Binder mutations at the surface of a DPANN K Homology domain protein

A binder at this site must cover exposed hydrophobic side chains while accommodating the charged groups and backbone atoms around them. The target is a K Homology domain-containing protein from the DPANN group, possibly a single domain of it. One of its helices presents tyrosine and isoleucines among acidic residues, bordered by strands and a loop.

Target sequence: METMFFEKTAELRRQKEELEKELNVKIKILGRKVTFEGSAIEEYEAAIVLDAMSFGFSAKSALELRKEYMAFKKIHIRDFTRRKNLNDVRSRIIGKEGKTKRTLEEISNCEIIITESEVGIIGEAESMDSAIQAIISIVRGTKQSNAYRYLERINRTKKKIL

Starting minibinder, 93 residues: SQKAIILRGVKAILSLVGQIKAAGGKVTPAQAKLLIKLLSKYIGNLSAEQADFIRQLIELIRRFKASGGKITEDDLDEVEDVVQDIKEYVEAN

All structures are computed, and each effect on binding reflects a prediction model's assessment of the interface, not a measurement. Mutations always refer to the binder. Each design is made from and compared with the current lead, initially the starting sequence.

Design 1. A12V enlarges an alanine in binder helix 1 that rests against target Ile41 and Tyr44. The mutation is predicted to be very harmful. No reliable binding pose emerges, suggesting that a branched side chain does not fit here.

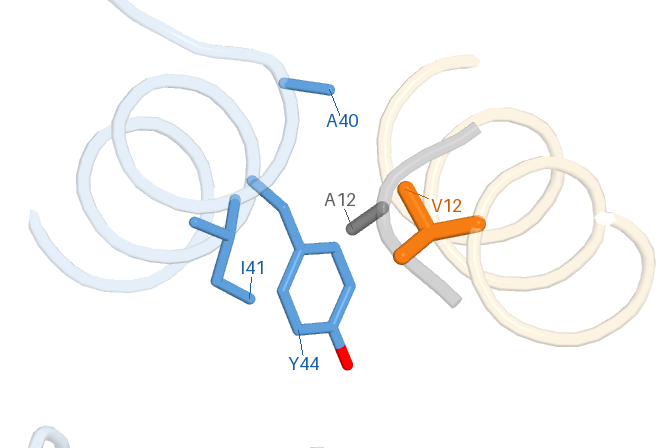
A12V beside target Ala40, Ile41 and Tyr44, with the old side chain gray, the new one orange and target residues blue. These views use one predicted model apiece and draw its polar contacts as dashes; the description keeps to bonds found in a majority of the models.

Design 2. K11F replaces a helix 1 lysine touching target Ala40, and L38V shortens a helix 2 leucine lying against target Ile41 and Tyr44. The pair ranks lower. The binder cannot be placed with confidence; valine may fall short of the hydrophobic patch, but either mutation could be responsible.

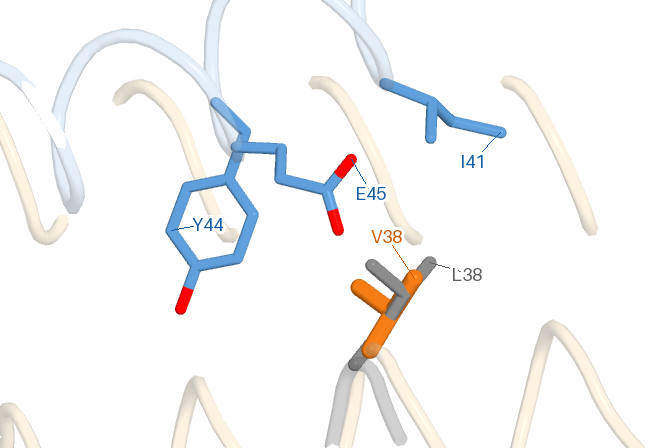
L38V with target Ile41, Tyr44 and Glu45.

Design 3. G9Y adds an aromatic ring where a helix 1 glycine only grazes target Tyr44. This design comes out far behind in the prediction. Its placement is uncertain, probably because the helix passes too close to the target to accommodate a ring.

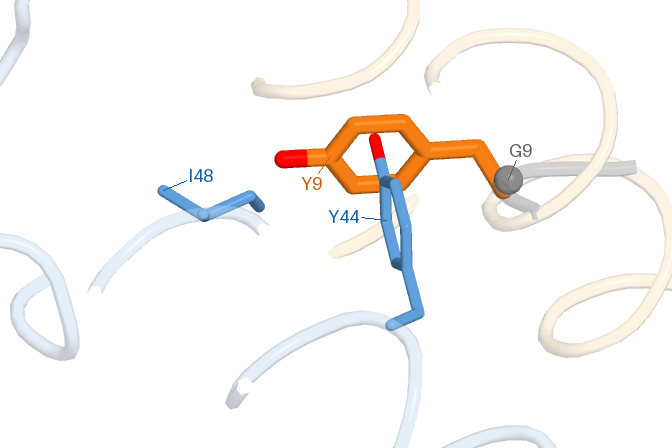
G9Y overlaid on the earlier design's pose, with target Tyr44 and Ile48.

Design 4. R8H replaces a helix 1 arginine that forms a salt bridge with target Glu2, touches Ala47 and hydrogen-bonds to the Thr3 backbone. A12M lengthens the alanine facing target Ile41 and Tyr44. Together they are predicted to diminish binding sharply. No dependable pose results, and crowding at binder position 12 could suffice to explain this, as in design 1.

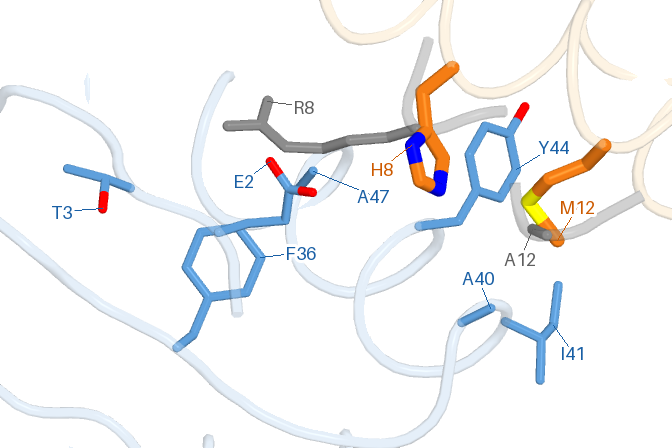
R8H and A12M with target Glu2, Thr3, Ile41, Tyr44 and Ala47.

Design 5. G9L alters the glycine near target Tyr44. K41F removes a helix 2 lysine that lies across target Tyr44 and Ile48 and hydrogen-bonds to the backbone of Leu65, Lys67 and Met70. The result is a much poorer predicted binder, with no settled pose. Phenylalanine cannot supply those bonds, although the bulky leucine may also be to blame.

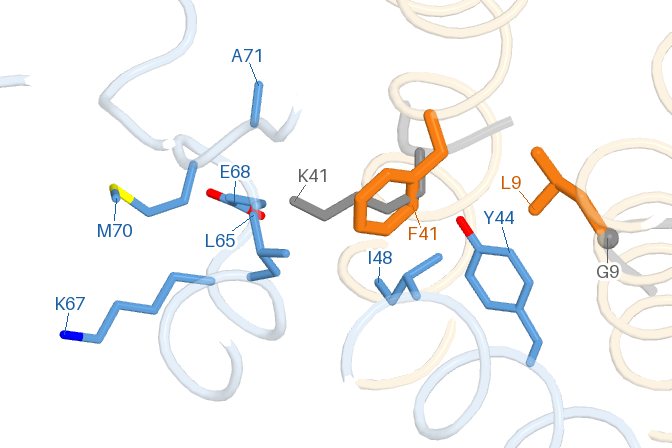
K41F and G9L with target Tyr44, Ile48, Leu65, Lys67 and Met70.

Design 6. In helix 2, K37R exchanges a lysine that pairs with target Glu45, bonds to the Arg66 backbone and touches Glu68, while G44Q replaces a glycine that skims target Lys73. The design ranks far higher and becomes the current lead. Binder Arg37 keeps only the salt bridge. Binder Gln44 meets target Ala71, hydrogen-bonds to the Met70 backbone and bonds through its own backbone to Lys73, plausibly anchoring the binder to this strand.

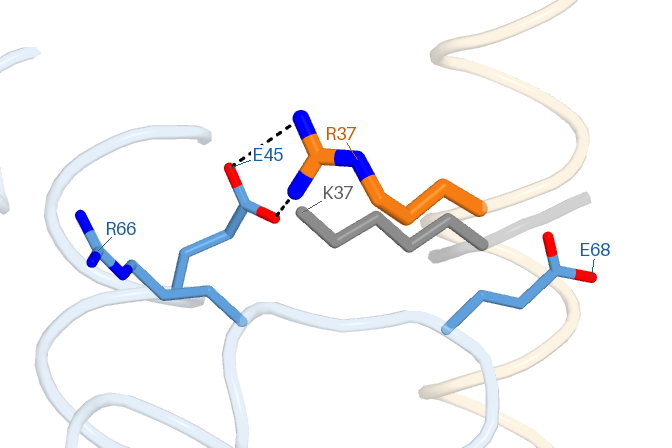
K37R with target Glu45, Arg66 and Glu68.

Design 7. R37K returns the arginine paired with target Glu45 to lysine. The reversal is predicted to be helpful and is carried forward. Lysine keeps the salt bridge and regains the target's Arg66 backbone and Glu68, so its smaller head group seems to fit better. Only G44Q now differs from the start, which assigns the preceding gain to glutamine.

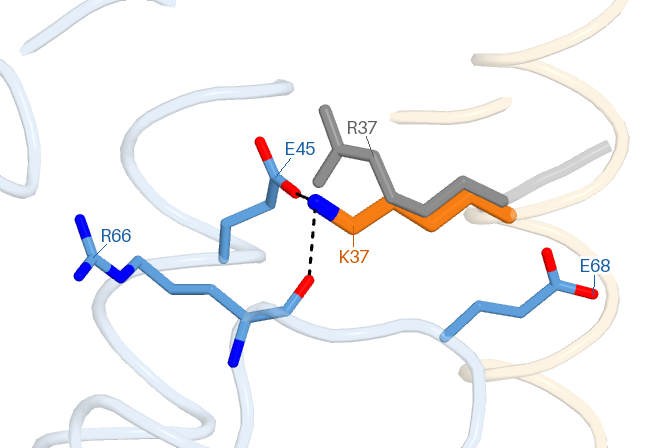
R37K with target Glu45, Arg66 and Glu68.

Design 8. S40K replaces a helix 2 serine hydrogen-bonded to target Glu68, and Q84E alters a helix 4 residue with no lasting target contact. Predicted binding is about the same, and the current lead stays. Binder Lys40 forms a salt bridge with target Glu68 as binder Lys65 loses its own, perhaps an even trade.

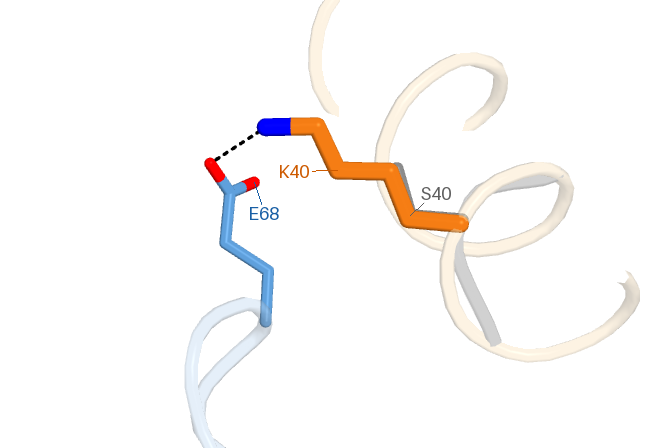
S40K with target Glu68.

Design 9. G9I changes the glycine beside target Tyr44, and K65Y removes the helix 3 lysine paired with target Glu68. The design ranks far lower and lacks a credible pose. Bulk at binder position 9 is the likelier cause, given design 3, though the lost charge may contribute.

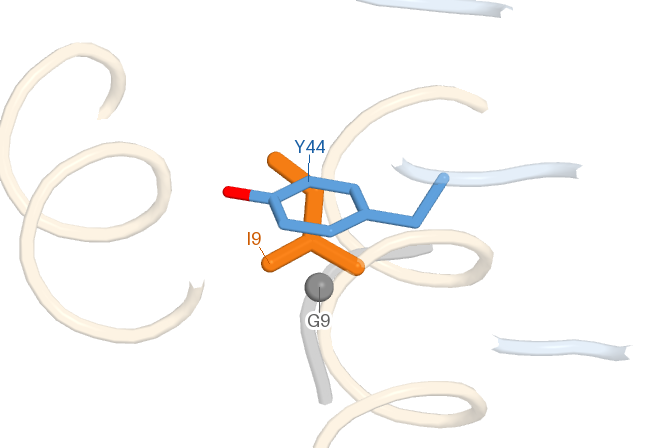
G9I overlaid on the earlier design's pose, with target Tyr44.

Design 10. L38Y puts a ring in place of the leucine covering target Ile41 and Tyr44. It is predicted to be harmful. Tyrosine reaches the same residues, but binder Leu34 loses target Ile41 and binder Lys41 loses target Ile48, suggesting that the ring disturbs neighboring packing.

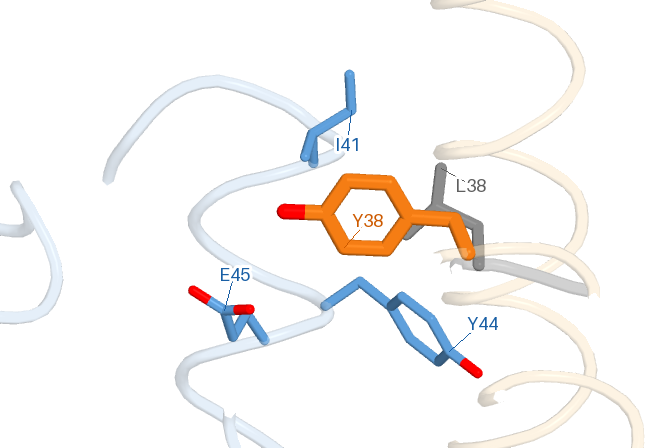
L38Y with target Ile41, Tyr44 and Glu45.

Design 11. R8I replaces the arginine engaging target Glu2, Thr3 and Ala47, and Y42L changes a helix 2 residue whose backbone bonds to target Tyr44. The pair is predicted to boost binding and becomes the current lead. Binder Ile8 lies against target Glu2, Tyr44 and Ala47, while binder Leu42 retains the backbone bond. Binder Lys11 takes over the salt bridge to target Glu2, and binder Ile5 reaches target Met4, though binder Ser40 releases target Glu68. Better hydrophobic packing may explain the gain, but neither mutation is tested alone.

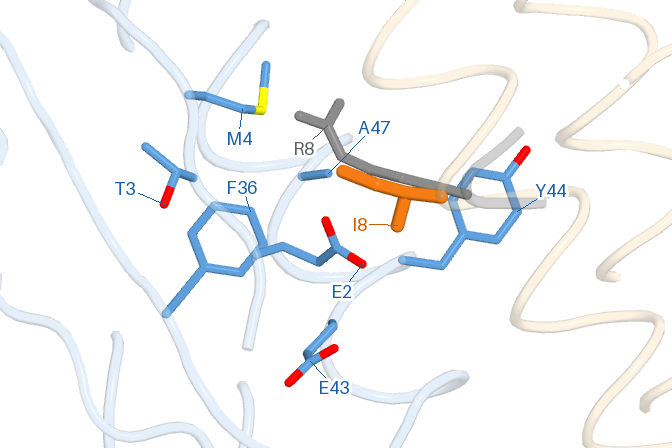
R8I with target Glu2, Thr3, Met4, Tyr44 and Ala47.

Design 12. I8R restores arginine where isoleucine touches target Glu2, Tyr44 and Ala47, and G9L replaces the adjacent glycine near target Tyr44. The prediction puts this design far behind. Binder Leu9 does contact target Tyr44, but binder Ile5 loses target Met4 and Asp51, as though leucine wedges the start of the helix away.

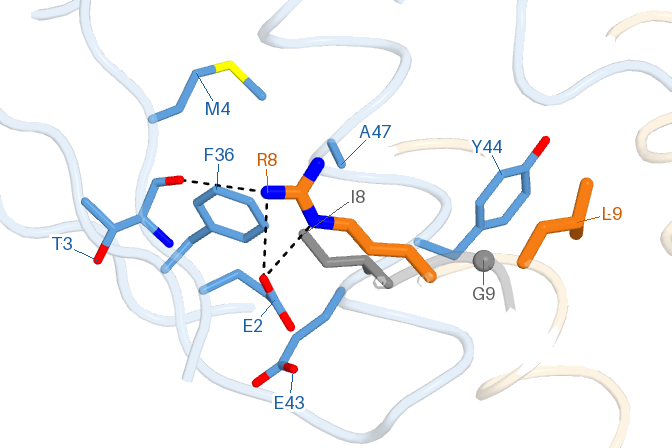
I8R and G9L with target Glu2, Met4, Tyr44 and Ala47.

Design 13. I5M replaces a helix 1 isoleucine touching target Met4 and Asp51, while I8R again replaces the one against target Glu2, Tyr44 and Ala47. The combination is predicted to be harmless but no better, and is not retained. Binder Met5 spans target Tyr44, Ala47, Ile48 and Asp51, and binder Arg8 reclaims target Glu2 from binder Lys11. Arginine's acceptability here points to G9L as the main liability in design 12.

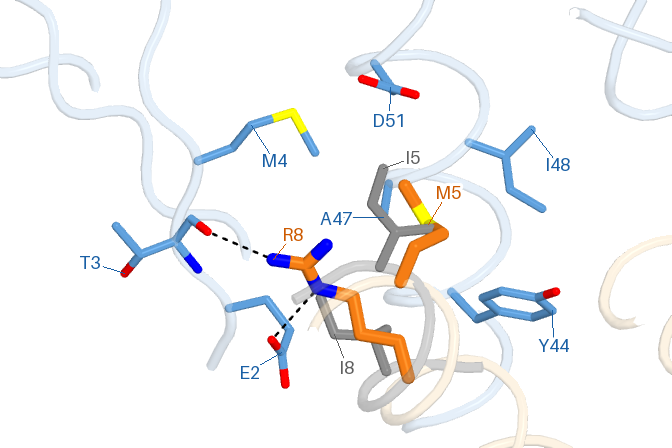
I8R and I5M with target Glu2, Met4, Tyr44, Ala47, Ile48 and Asp51.

Design 14. A12L enlarges the alanine against target Ile41 and Tyr44, and Q44T shortens the glutamine engaging target Met70 and Ala71. This is a far poorer predicted binder. Threonine keeps target Ala71 but loses the Met70 backbone bond, while leucine adds target Ala40 and other helix 1 contacts shift. Both crowding and lost reach probably matter.

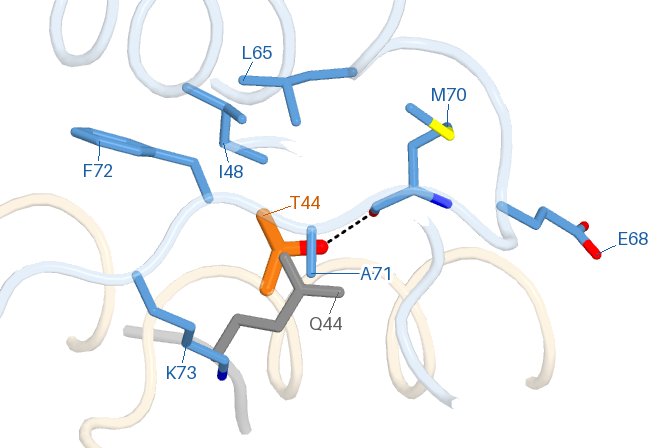
Q44T with target Met70, Ala71, Phe72 and Lys73.

Design 15. L34I moves the branch point of a helix 2 side chain touching target Ile41. The ranking hardly changes, leaving the current lead in place. Isoleucine only brushes target Ile41, and binder Ser40 regains its bond to target Glu68, so the reduced packing appears minor or compensated.

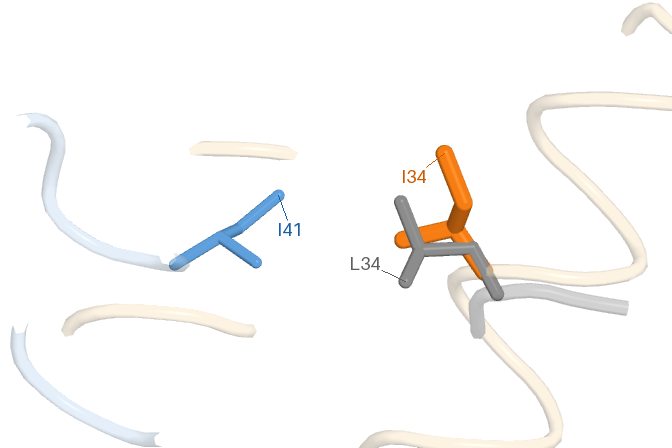
L34I with target Ile41.

Design 16. K37L removes the lysine engaging target Glu45, Arg66 and Glu68, while L38K replaces the leucine on target Ile41 and Tyr44. The swap comes out level in the prediction and is not kept. Binder Leu37 still touches target Glu68, and binder Lys38 lies along target Tyr44 and pairs with Glu45. Apparently either position can supply the charge.

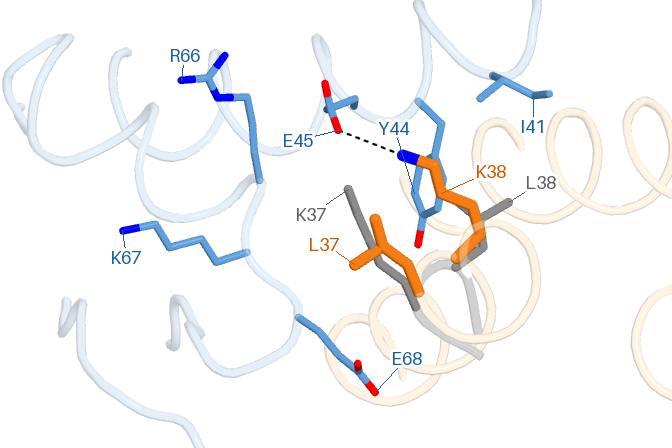
K37L and L38K with target Ile41, Tyr44, Glu45, Arg66 and Glu68.

Design 17. G9F replaces the glycine near target Tyr44, and K37D reverses the charge of the lysine paired with target Glu45. A large loss of binding is predicted, and no pose is well supported. A clash from the ring and repulsion between acidic groups are both plausible.

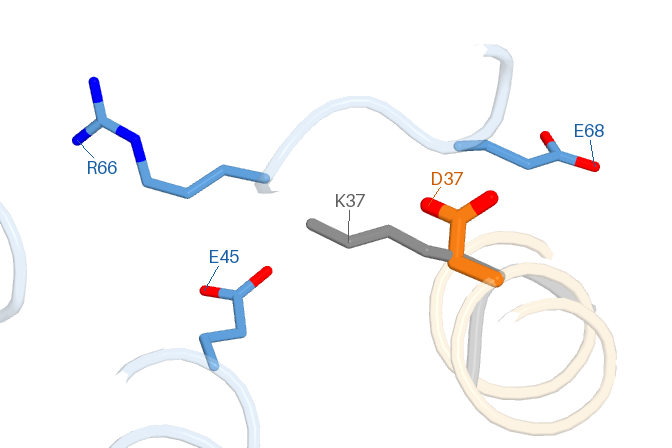
K37D overlaid on the earlier design's pose, with target Glu45, Arg66 and Glu68.

The best overall is design 11, which carries R8I, Y42L and G44Q. It ranks far above the start, and its interface is predicted with confidence.

Final sequence: SQKAIILIGVKAILSLVGQIKAAGGKVTPAQAKLLIKLLSKLIQNLSAEQADFIRQLIELIRRFKASGGKITEDDLDEVEDVVQDIKEYVEAN

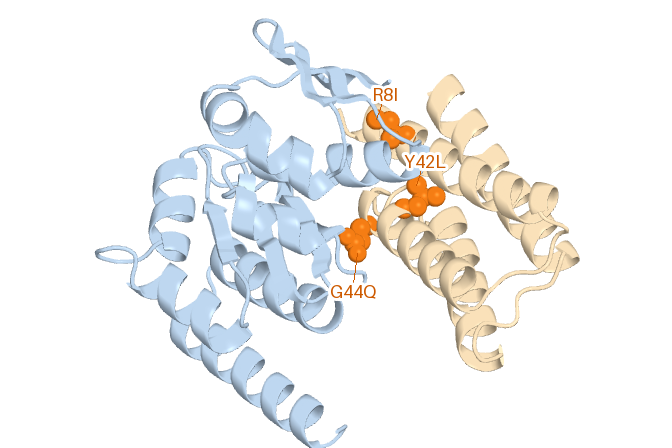
The final complex, with the target pale blue, the binder pale orange and side chains that differ from the start as orange spheres.

The predictions favor close hydrophobic packing over target Ile41, Tyr44 and Ala47, supplied by binder Ile8, Ala12, Leu16 and Leu38. Binder positions 9 and 12 are best left as glycine and alanine, since every design enlarging either ranks far lower. Binder positions 5, 8 and 34 appear more tolerant, and position 42 bonds through its backbone as either tyrosine or leucine.

Around this core, the predictions favor long polar side chains that reach the target's backbone and acidic groups. Binder Gln44, bonded to target Met70, gives the clearest gain, and lysine is preferred to arginine at binder position 37, opposite target Glu45. Binder Lys41 bonds to the backbone in and around the target's loop, while binder Lys11 and Lys65 pair with target Glu2 and Glu68, although these lysines are never tested alone. The changes to avoid are added bulk at binder positions 9 and 12, tyrosine at 38 and, less certainly, valine at 38, threonine at 44 or an acid at 37.